Interviewer: The surface this nanobody covers on a bacterial toxin combines greasy patches with many charges, lysines prominent among them. Here are the sequences, numbered straight along each chain rather than by an antibody scheme.
Target toxin: MRNKRIEFNTEKNDWLKKERGISFEEVIRAIESEAGLLDDVQHSLHKHQHVFVINMRGYAYNVPYVEDEEKIFLKTAYPSRKAKKIYKLK
Starting nanobody: QVQLQESGGGLVQAGGSLRLSCAASGTISEIAEMGWYRQAPGKEREFVATIFGDDFTFYADSVKGRFTISRDNAKNTVYLQMNSLKPEDTAVYYCAVEGMGDGGRYYWGQGTQVTVSS

Here is the predicted structure of the unmutated complex.
């Protein structure tokens, strides 16, 4: 698992809780778990970004992030039907 | 609709400085991310710098220590201070903005030309 500090925007976290019923705290738990982190890939469009693919509550989520020498910054989290199929969740 | 207006580009000699500005206007009420990208002739657009929230900043390795991104939230304006410019920094610089509800969708400016002569 990664040893870097994971950070996020608290206003974005509030938005995710309100609009999507998820939180970065829950996302972090999934990233740090053996079963929750499905993949970690370079973003196809924004090459400086990466995407965690996670299993949260039996559903796949994409979690775009940026990284420097000290920290990982989570940008957002959204569900992915494509990733659910690829990683054969359920 | 969101509209982005860049300014501050120009011609400068190597070692010089420029300051870019980008003002966001329109119907975007909550901005999660503002940033700068650049595209040199014959190359793909590449990341330069981004700022999240009030003060979380990230830079491409090629500009660290020379460029500083900052933001004025009251004006929805992002700035890029470019110091110690090199000919390799020559590109069209684009402002990019992402709102809170956008799943990776950026709004883009028209671009401003920066030319660094040796």
């Amino acid at each position: 698992m990664r040893n870097k500090r994971i950070e996020f925007n608290t206003e974005k976290n509030d938005w995710l809780k309100k609009e999507r019923g998820i939180s970065f705290e829950e996302v972090i738990r999934a990233i740090e778990s053996e079963a929750g982190l499905l993949d970690d890939v370079q973003h196809s469009l924004h090459k400086h970004q990466h995407v965690f693919v996670i299993n949260m509550r039996g559903y796949a989520y994409n979690v775009p992030y940026v990284e420097d020498e000290e920290k990982i910054f989570l940008k957002t989290a959204y569900p992915s039907r494509k990733a659910k199929k690829i990683y054969k969740l359920k | 609709q969101v509209q982005l207006q860049e300014s501050g580009g120009g011609l400068v000699q190597a070692g010089g400085s420029l300051r870019l500005s980008c003002a966001a206007s329109g119907t975007i009420s909550e901005i999660a991310e503002m940033g700068w990208y650049r595209q040199a002739p014959g190359k793909e657009r590449e990341f330069v710098a981004t700022i999240f929230g009030d003060d979380f900043t990230f830079y491409a390795d090629s500009v660290k220590g020379r460029f500083t991104i900052s933001r004025d939230n009251a004006k929805n304006t992002v700035y890029l201070q470019m110091n110690s410019l090199k000919p390799e920094d020559t590109a069209v610089y684009y402002c990019a903005v992402e709102g809170m509800g956008d799943g990776g969708r950026y709004y883009w400016g028209q671009g401003t030309q920066v030319t660094v002569s040796s």
How does the starting binder sit there?

Designer: Every structure and every verdict here is inferred by computation; nothing is measured. In the starting model, binder F52, F56 and F58 in CDR2 cover target V66 and F73 and the carbon chains of K71 and K75. Binder E33 in CDR1 and E98 in CDR3 form salt bridges with target K75. In CDR3, M100 rests on the toxin's K12 and W15, and Y106 lies on H46 and hydrogen-bonds to Q49 and K75. That is the first reference.

Interviewer: The first step is in CDR2. Would you expect F52R to help this binder engage the target?

Designer: No, it is predicted to hinder engagement, so the reference stays. F52 lies against target V66, F73 and K75. The model gives R52 no trustworthy placement, so its contacts can't be read. A likely reason is that a positive charge suits neither the greasy pair nor the lysine.

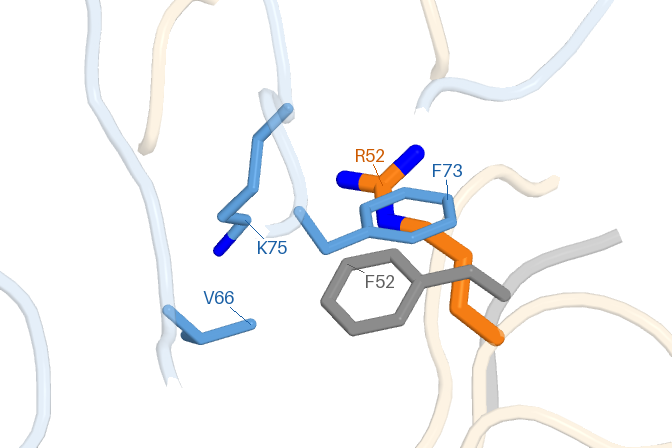
F52R, with the old side chain gray, the new one orange and target V66, F73 and K75 blue. Dashes in these pictures mark polar contacts in a single prediction; the text goes by what most predictions agree on, which may be fewer bonds.

Interviewer: At the same position, does binding rise after F52Q?

Designer: No, it is predicted to stay flat, and the reference is unchanged. Q52 keeps the contacts with target F73 and K75 but loses V66. Glutamine is polar but uncharged, which may be why it is tolerated.

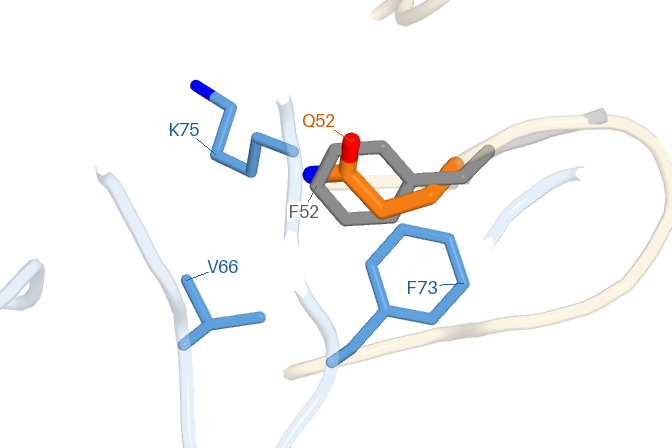
F52Q beside target V66, F73 and K75.

Interviewer: Now CDR3. Does G104A reduce the binder's affinity for the target?

Designer: No, predicted affinity seems steady, and the reference stays. G104 only grazes target H46, and A104 only grazes Y78. One added methyl group probably changes too little to matter.

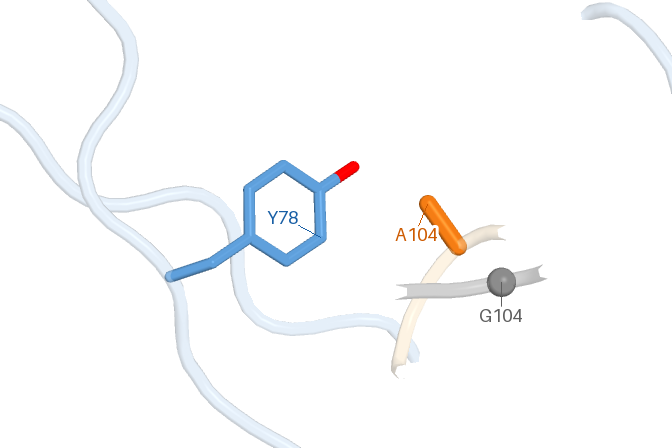
G104A beside target Y78.

Interviewer: The next step joins E30S in CDR1 with D54N in CDR2. If the binder carried both, would its binding get stronger?

Designer: Yes, it is predicted to get stronger, and the pair enters the reference. E30 merely brushes target W15, and S30 has no lasting contact. D54 touches nothing consistently, while N54 hydrogen-bonds to target T10. Binder F56 also gains K71, though Y37 loses H48 and F58 loses F73. The new hydrogen bond may help, but nothing separates the two changes.

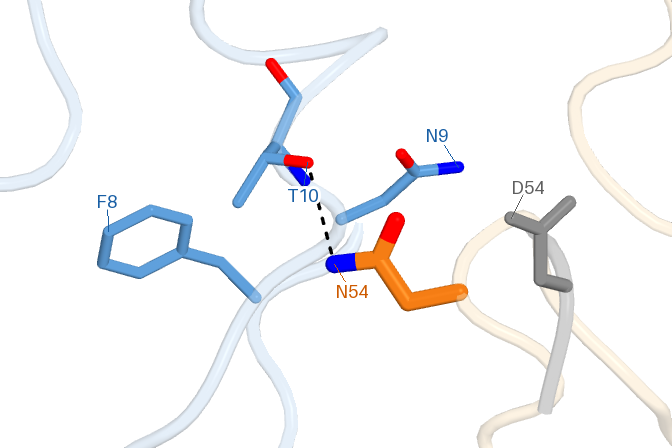
D54N, with the old binder laid onto the new pose, near target F8, N9 and T10.

Interviewer: What is the net effect on binding when the reference takes Y106F in CDR3?

Designer: No net effect is predicted, so the reference stays. In this model Y106 hydrogen-bonds to target K75. F106 lacks the hydroxyl and holds no steady contact. The contacts alone don't explain why that loss costs nothing.

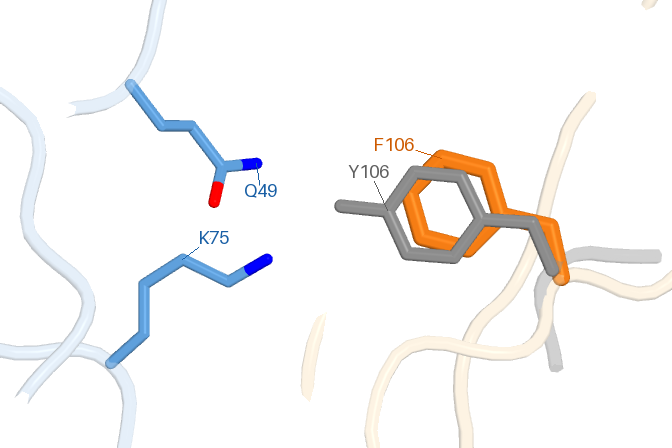
Y106F beside target Q49 and K75.

Interviewer: Next, F52Y in CDR2 comes with D102S in CDR3. Would you expect the pair to help the binder engage the target?

Designer: No, engagement seems unaffected in the prediction, and the reference stays. Y52 keeps target V66, F73 and K75. D102 has salt bridges with target K12 and R20 and a hydrogen bond to T76; S102 has none of these. Why losing them goes unpunished isn't clear from the contacts.

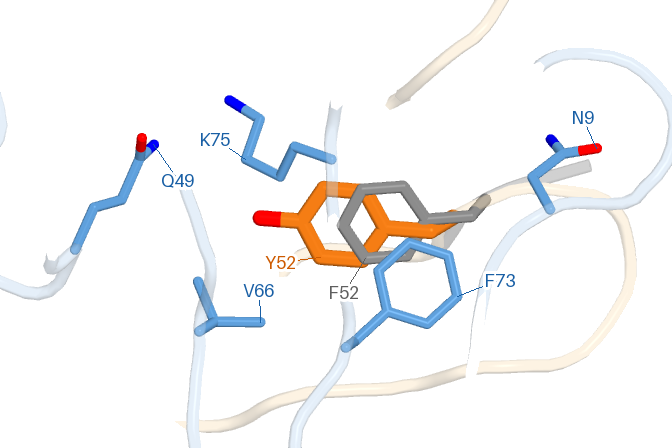
F52Y beside target N9, Q49, V66, F73 and K75.

Interviewer: Another pair, E33W in CDR1 and F52M in CDR2. Does binding rise?

Designer: No, it is predicted to fall, and by a large margin, so the reference stays. E33 holds a salt bridge with target K75, and F52 covers V66, F73 and K75. Neither new side chain has a reliable modelled position. Tryptophan can't replace glutamate's charge, which may be part of the problem, but the changes aren't separated.

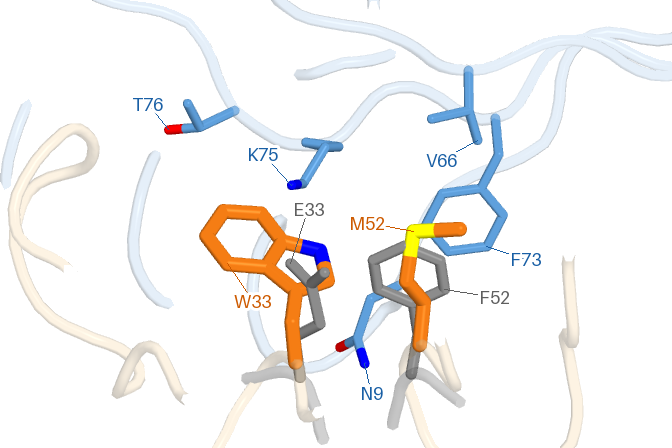
E33W and F52M beside target N9, V66, F73, K75 and T76.

Interviewer: Further along CDR2, does F58Y reduce the binder's affinity for the target?

Designer: No, affinity is predicted to hold steady, and the reference stays. F58 touches target V66, E67 and D68; Y58 keeps the first two and trades D68 for H48. Binder Y106 also settles on H46. Tyrosine keeps the aromatic ring, which probably preserves most of the fit.

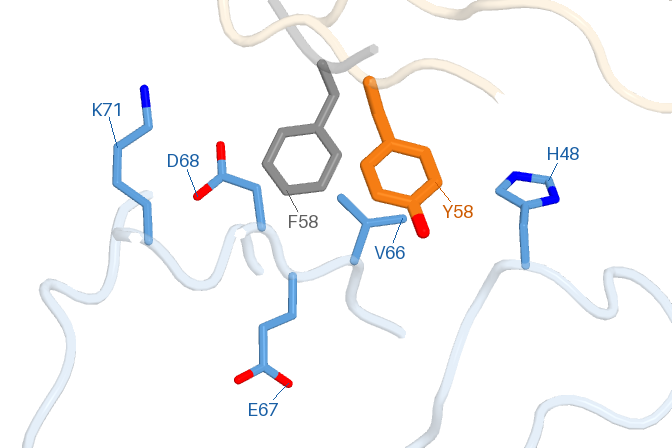
F58Y beside target H48, V66, E67, D68 and K71.

Interviewer: Back to position 52. If the binder carried F52W, would its binding get stronger?

Designer: No, the prediction is that binding stays about the same, with the reference unchanged. W52 keeps target F73 and K75 but gives up V66. Elsewhere, binder Y37 gains H48 and Y106 gains H46. Those gains may offset the loss.

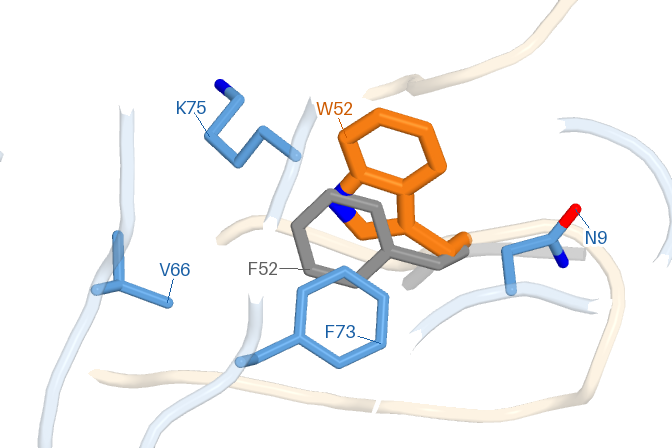
F52W beside target N9, V66, F73 and K75.

Interviewer: What is the net effect of M100V in CDR3?

Designer: No net effect is predicted, and the reference stays. Both side chains rest on target E11, K12 and W15, and the backbone at 100 keeps its hydrogen bond to K12. Binder F56 gains D68. Valine is smaller but still apolar, which likely suffices here.

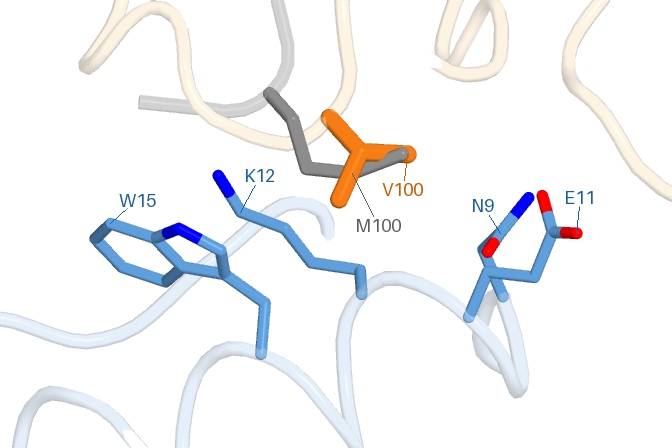
M100V beside target N9, E11, K12 and W15.

Interviewer: The next step pairs F56P in CDR2 with Y106M in CDR3. Would you expect it to help engagement?

Designer: No, engagement is predicted to be unaffected, so the reference stays. F56 touches target E7, K71 and F73; P56 keeps only F73. M106 loses the hydrogen bond to K75. Against that, binder S30 bonds to E11, N54 bonds to N9, and Y37 meets H48. These gains may balance the losses.

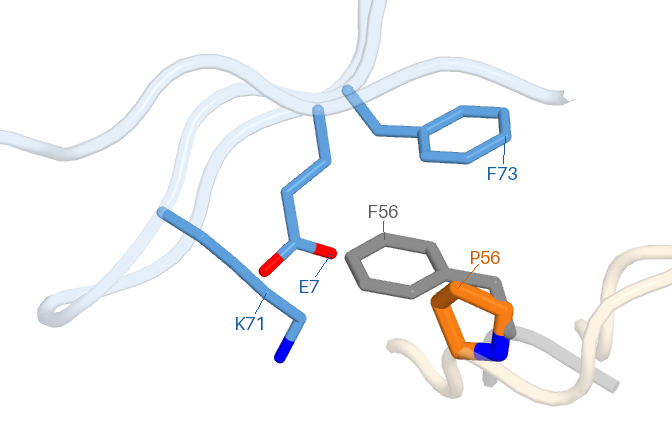
F56P beside target E7, K71 and F73.

Interviewer: In CDR3, does binding rise after G103E?

Designer: Yes, it is predicted to rise, and G103E joins the reference. G103 has no steady contact. E103 forms salt bridges with target K12 and R20, and both bonds to and lies against T76. Binder Y37 also gains H48, and Y106 gains H46. The likely reason is simple: a negative charge now faces two positive ones.

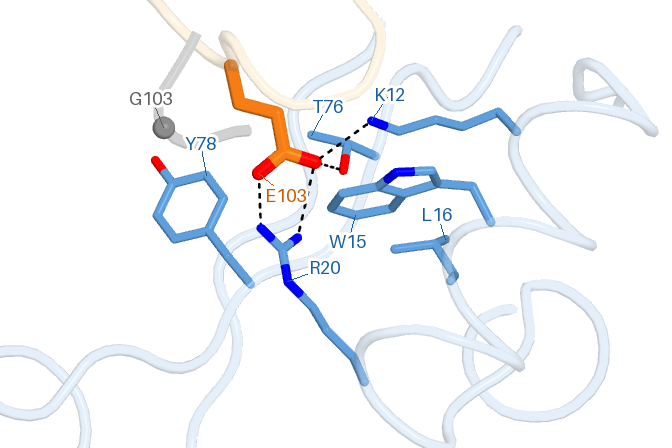
G103E, with the old binder laid onto the new pose, near target K12, W15, L16, R20, T76 and Y78.

Interviewer: Two positions earlier, does G101N reduce affinity?

Designer: No, predicted affinity seems steady, and the reference stays. G101 just brushes target W15, whereas N101 hydrogen-bonds to it, and binder S30 gains a bond to E11. The contacts look richer without a predicted benefit, and they don't show why.

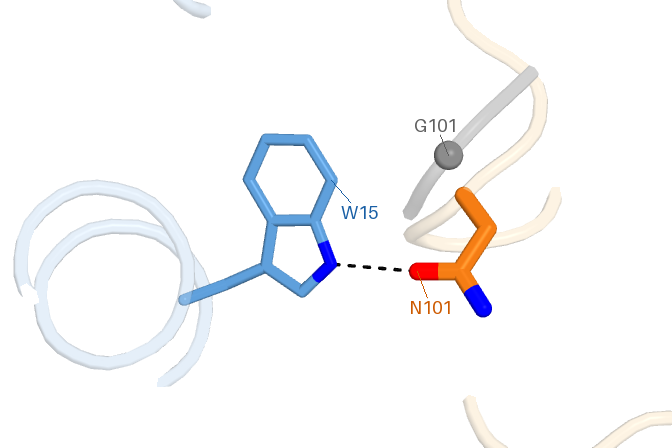
G101N beside target W15.

Interviewer: If the binder carried Y106W, would its binding get stronger?

Designer: No, it is predicted to weaken, so the reference stays. Y106 lies on target H46 and hydrogen-bonds to Q49 and K75. W106 stays on H46 and bonds to it, but loses the other two. Tryptophan's extra bulk may be the trouble, since the similarly sized F106 is tolerated in the earlier reference.

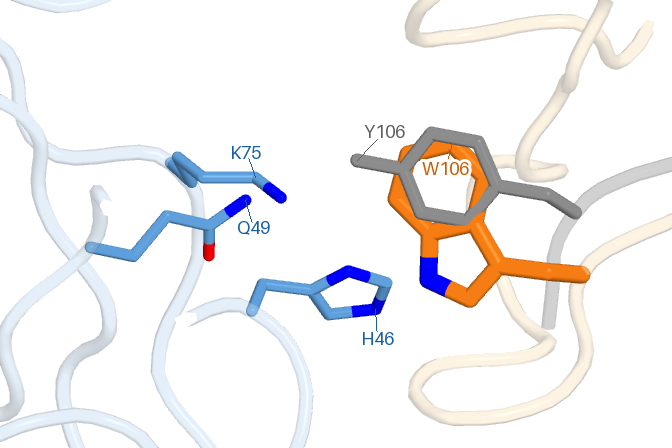
Y106W beside target H46, Q49 and K75.

Interviewer: What is the net effect of F56M in CDR2?

Designer: A net gain in binding is predicted, and F56M joins the reference. F56 sits against target F8 and F73; M56 keeps F73 and swaps F8 for K71. Binder N54 also reaches F73, and E103 reaches W15. Methionine is apolar yet flexible, which may suit this mixed spot.

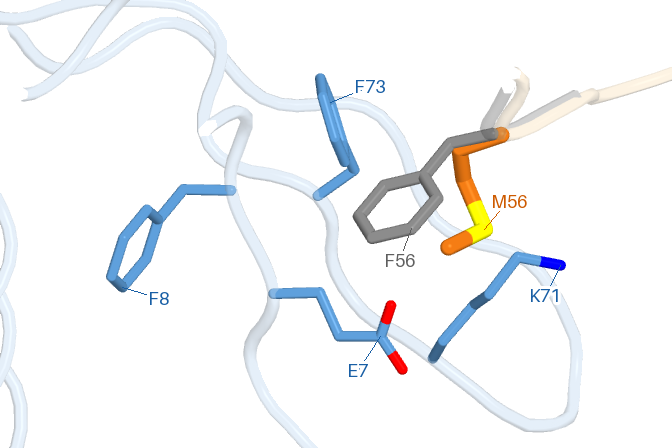
F56M beside target E7, F8, K71 and F73.

Interviewer: Now F58I in CDR2 together with Y106F in CDR3. Would you expect the pair to help?

Designer: No, it is predicted to hinder engagement severely, and the reference stays. F58 spans target V66, E67, D68, K71 and F73; I58 keeps only V66. F106 stays on H46 but loses the bonds to Q49 and K75. The lost aromatic ring at 58 is a plausible cause, though the pair isn't separated in this reference.

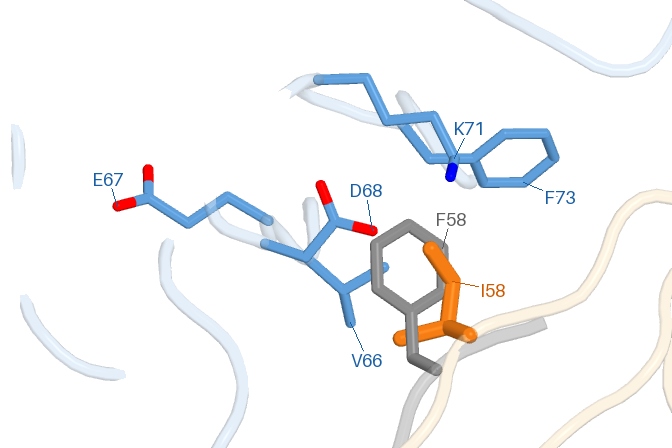
F58I beside target V66, E67, D68, K71 and F73.

Interviewer: F52Y returns, this time alone. Does binding rise?

Designer: No, it is predicted to stay flat, and the reference is unchanged. Y52 keeps all three of F52's target contacts, V66, F73 and K75, while binder N54 lets go of F73. The similar ring probably explains the similar result.

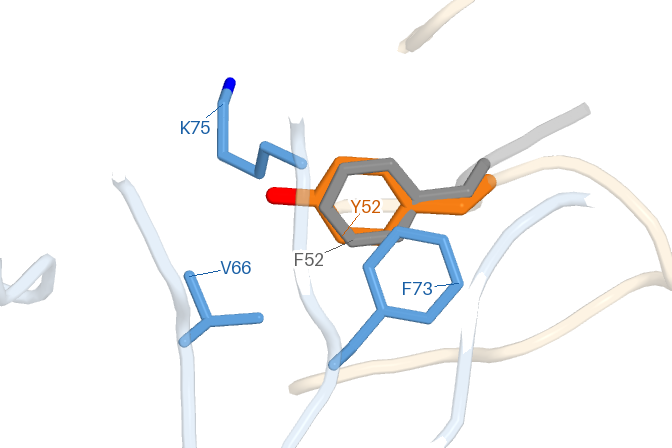
F52Y beside target V66, F73 and K75.

Interviewer: In CDR1, does A32I reduce the binder's affinity?

Designer: No, affinity is predicted to increase, and A32I joins the reference. A32 has no steady contact, and I32 only skims target K12. The backbone of binder G104 gains a hydrogen bond to H46, while N54 loses F73. These small shifts don't fully explain the gain.

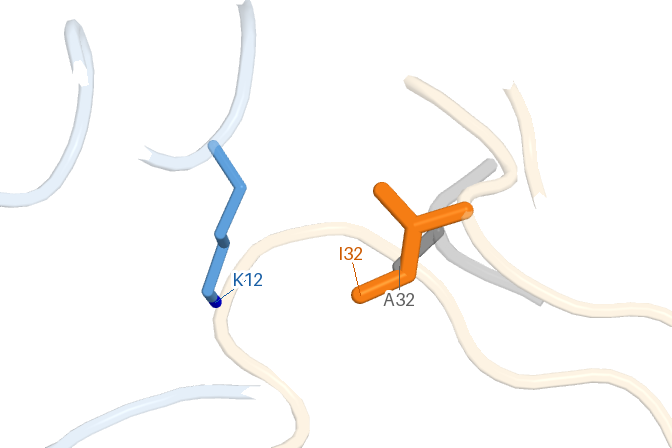
A32I beside target K12.

Interviewer: Where does that leave the design?

Designer: This reference is the overall best, predicted to be far better than the start. It carries E30S, A32I, D54N, F56M and G103E.
Final nanobody: QVQLQESGGGLVQAGGSLRLSCAASGTISSIIEMGWYRQAPGKEREFVATIFGNDMTFYADSVKGRFTISRDNAKNTVYLQMNSLKPEDTAVYYCAVEGMGDEGRYYWGQGTQVTVSS

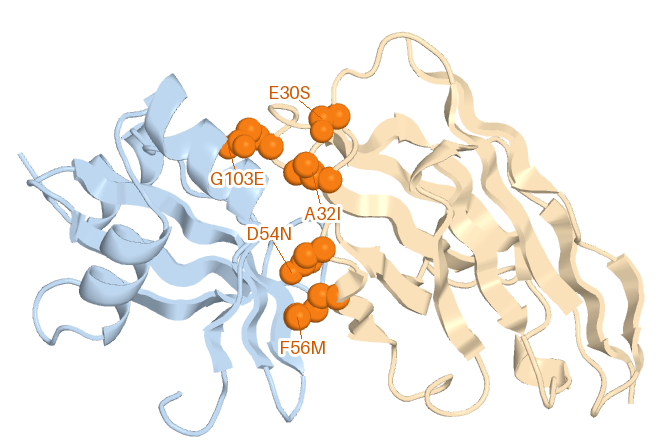
The whole final complex, with the target pale blue, the binder pale orange and the changed side chains as orange spheres.

Interviewer: So what does this target want from a binder?

Designer: The predictions favor an acid at binder 103, facing target K12 and R20. They also favor keeping E33 and E98 on K75, although E98 is never varied and E33W is tried only alongside F52M. Position 58 seems to want an aromatic ring over V66 and its neighbors: tyrosine is tolerated, and isoleucine appears only in a pair that fares far worse. Position 52 accepts phenylalanine, tyrosine, tryptophan or glutamine, but arginine is best avoided. Methionine is favored at 56, and an apolar side chain serves at 100. At 106, tyrosine is the safe choice and tryptophan is one to avoid. Isoleucine helps at 32 for reasons that remain unclear, and S30 and N54 are supported only as a pair.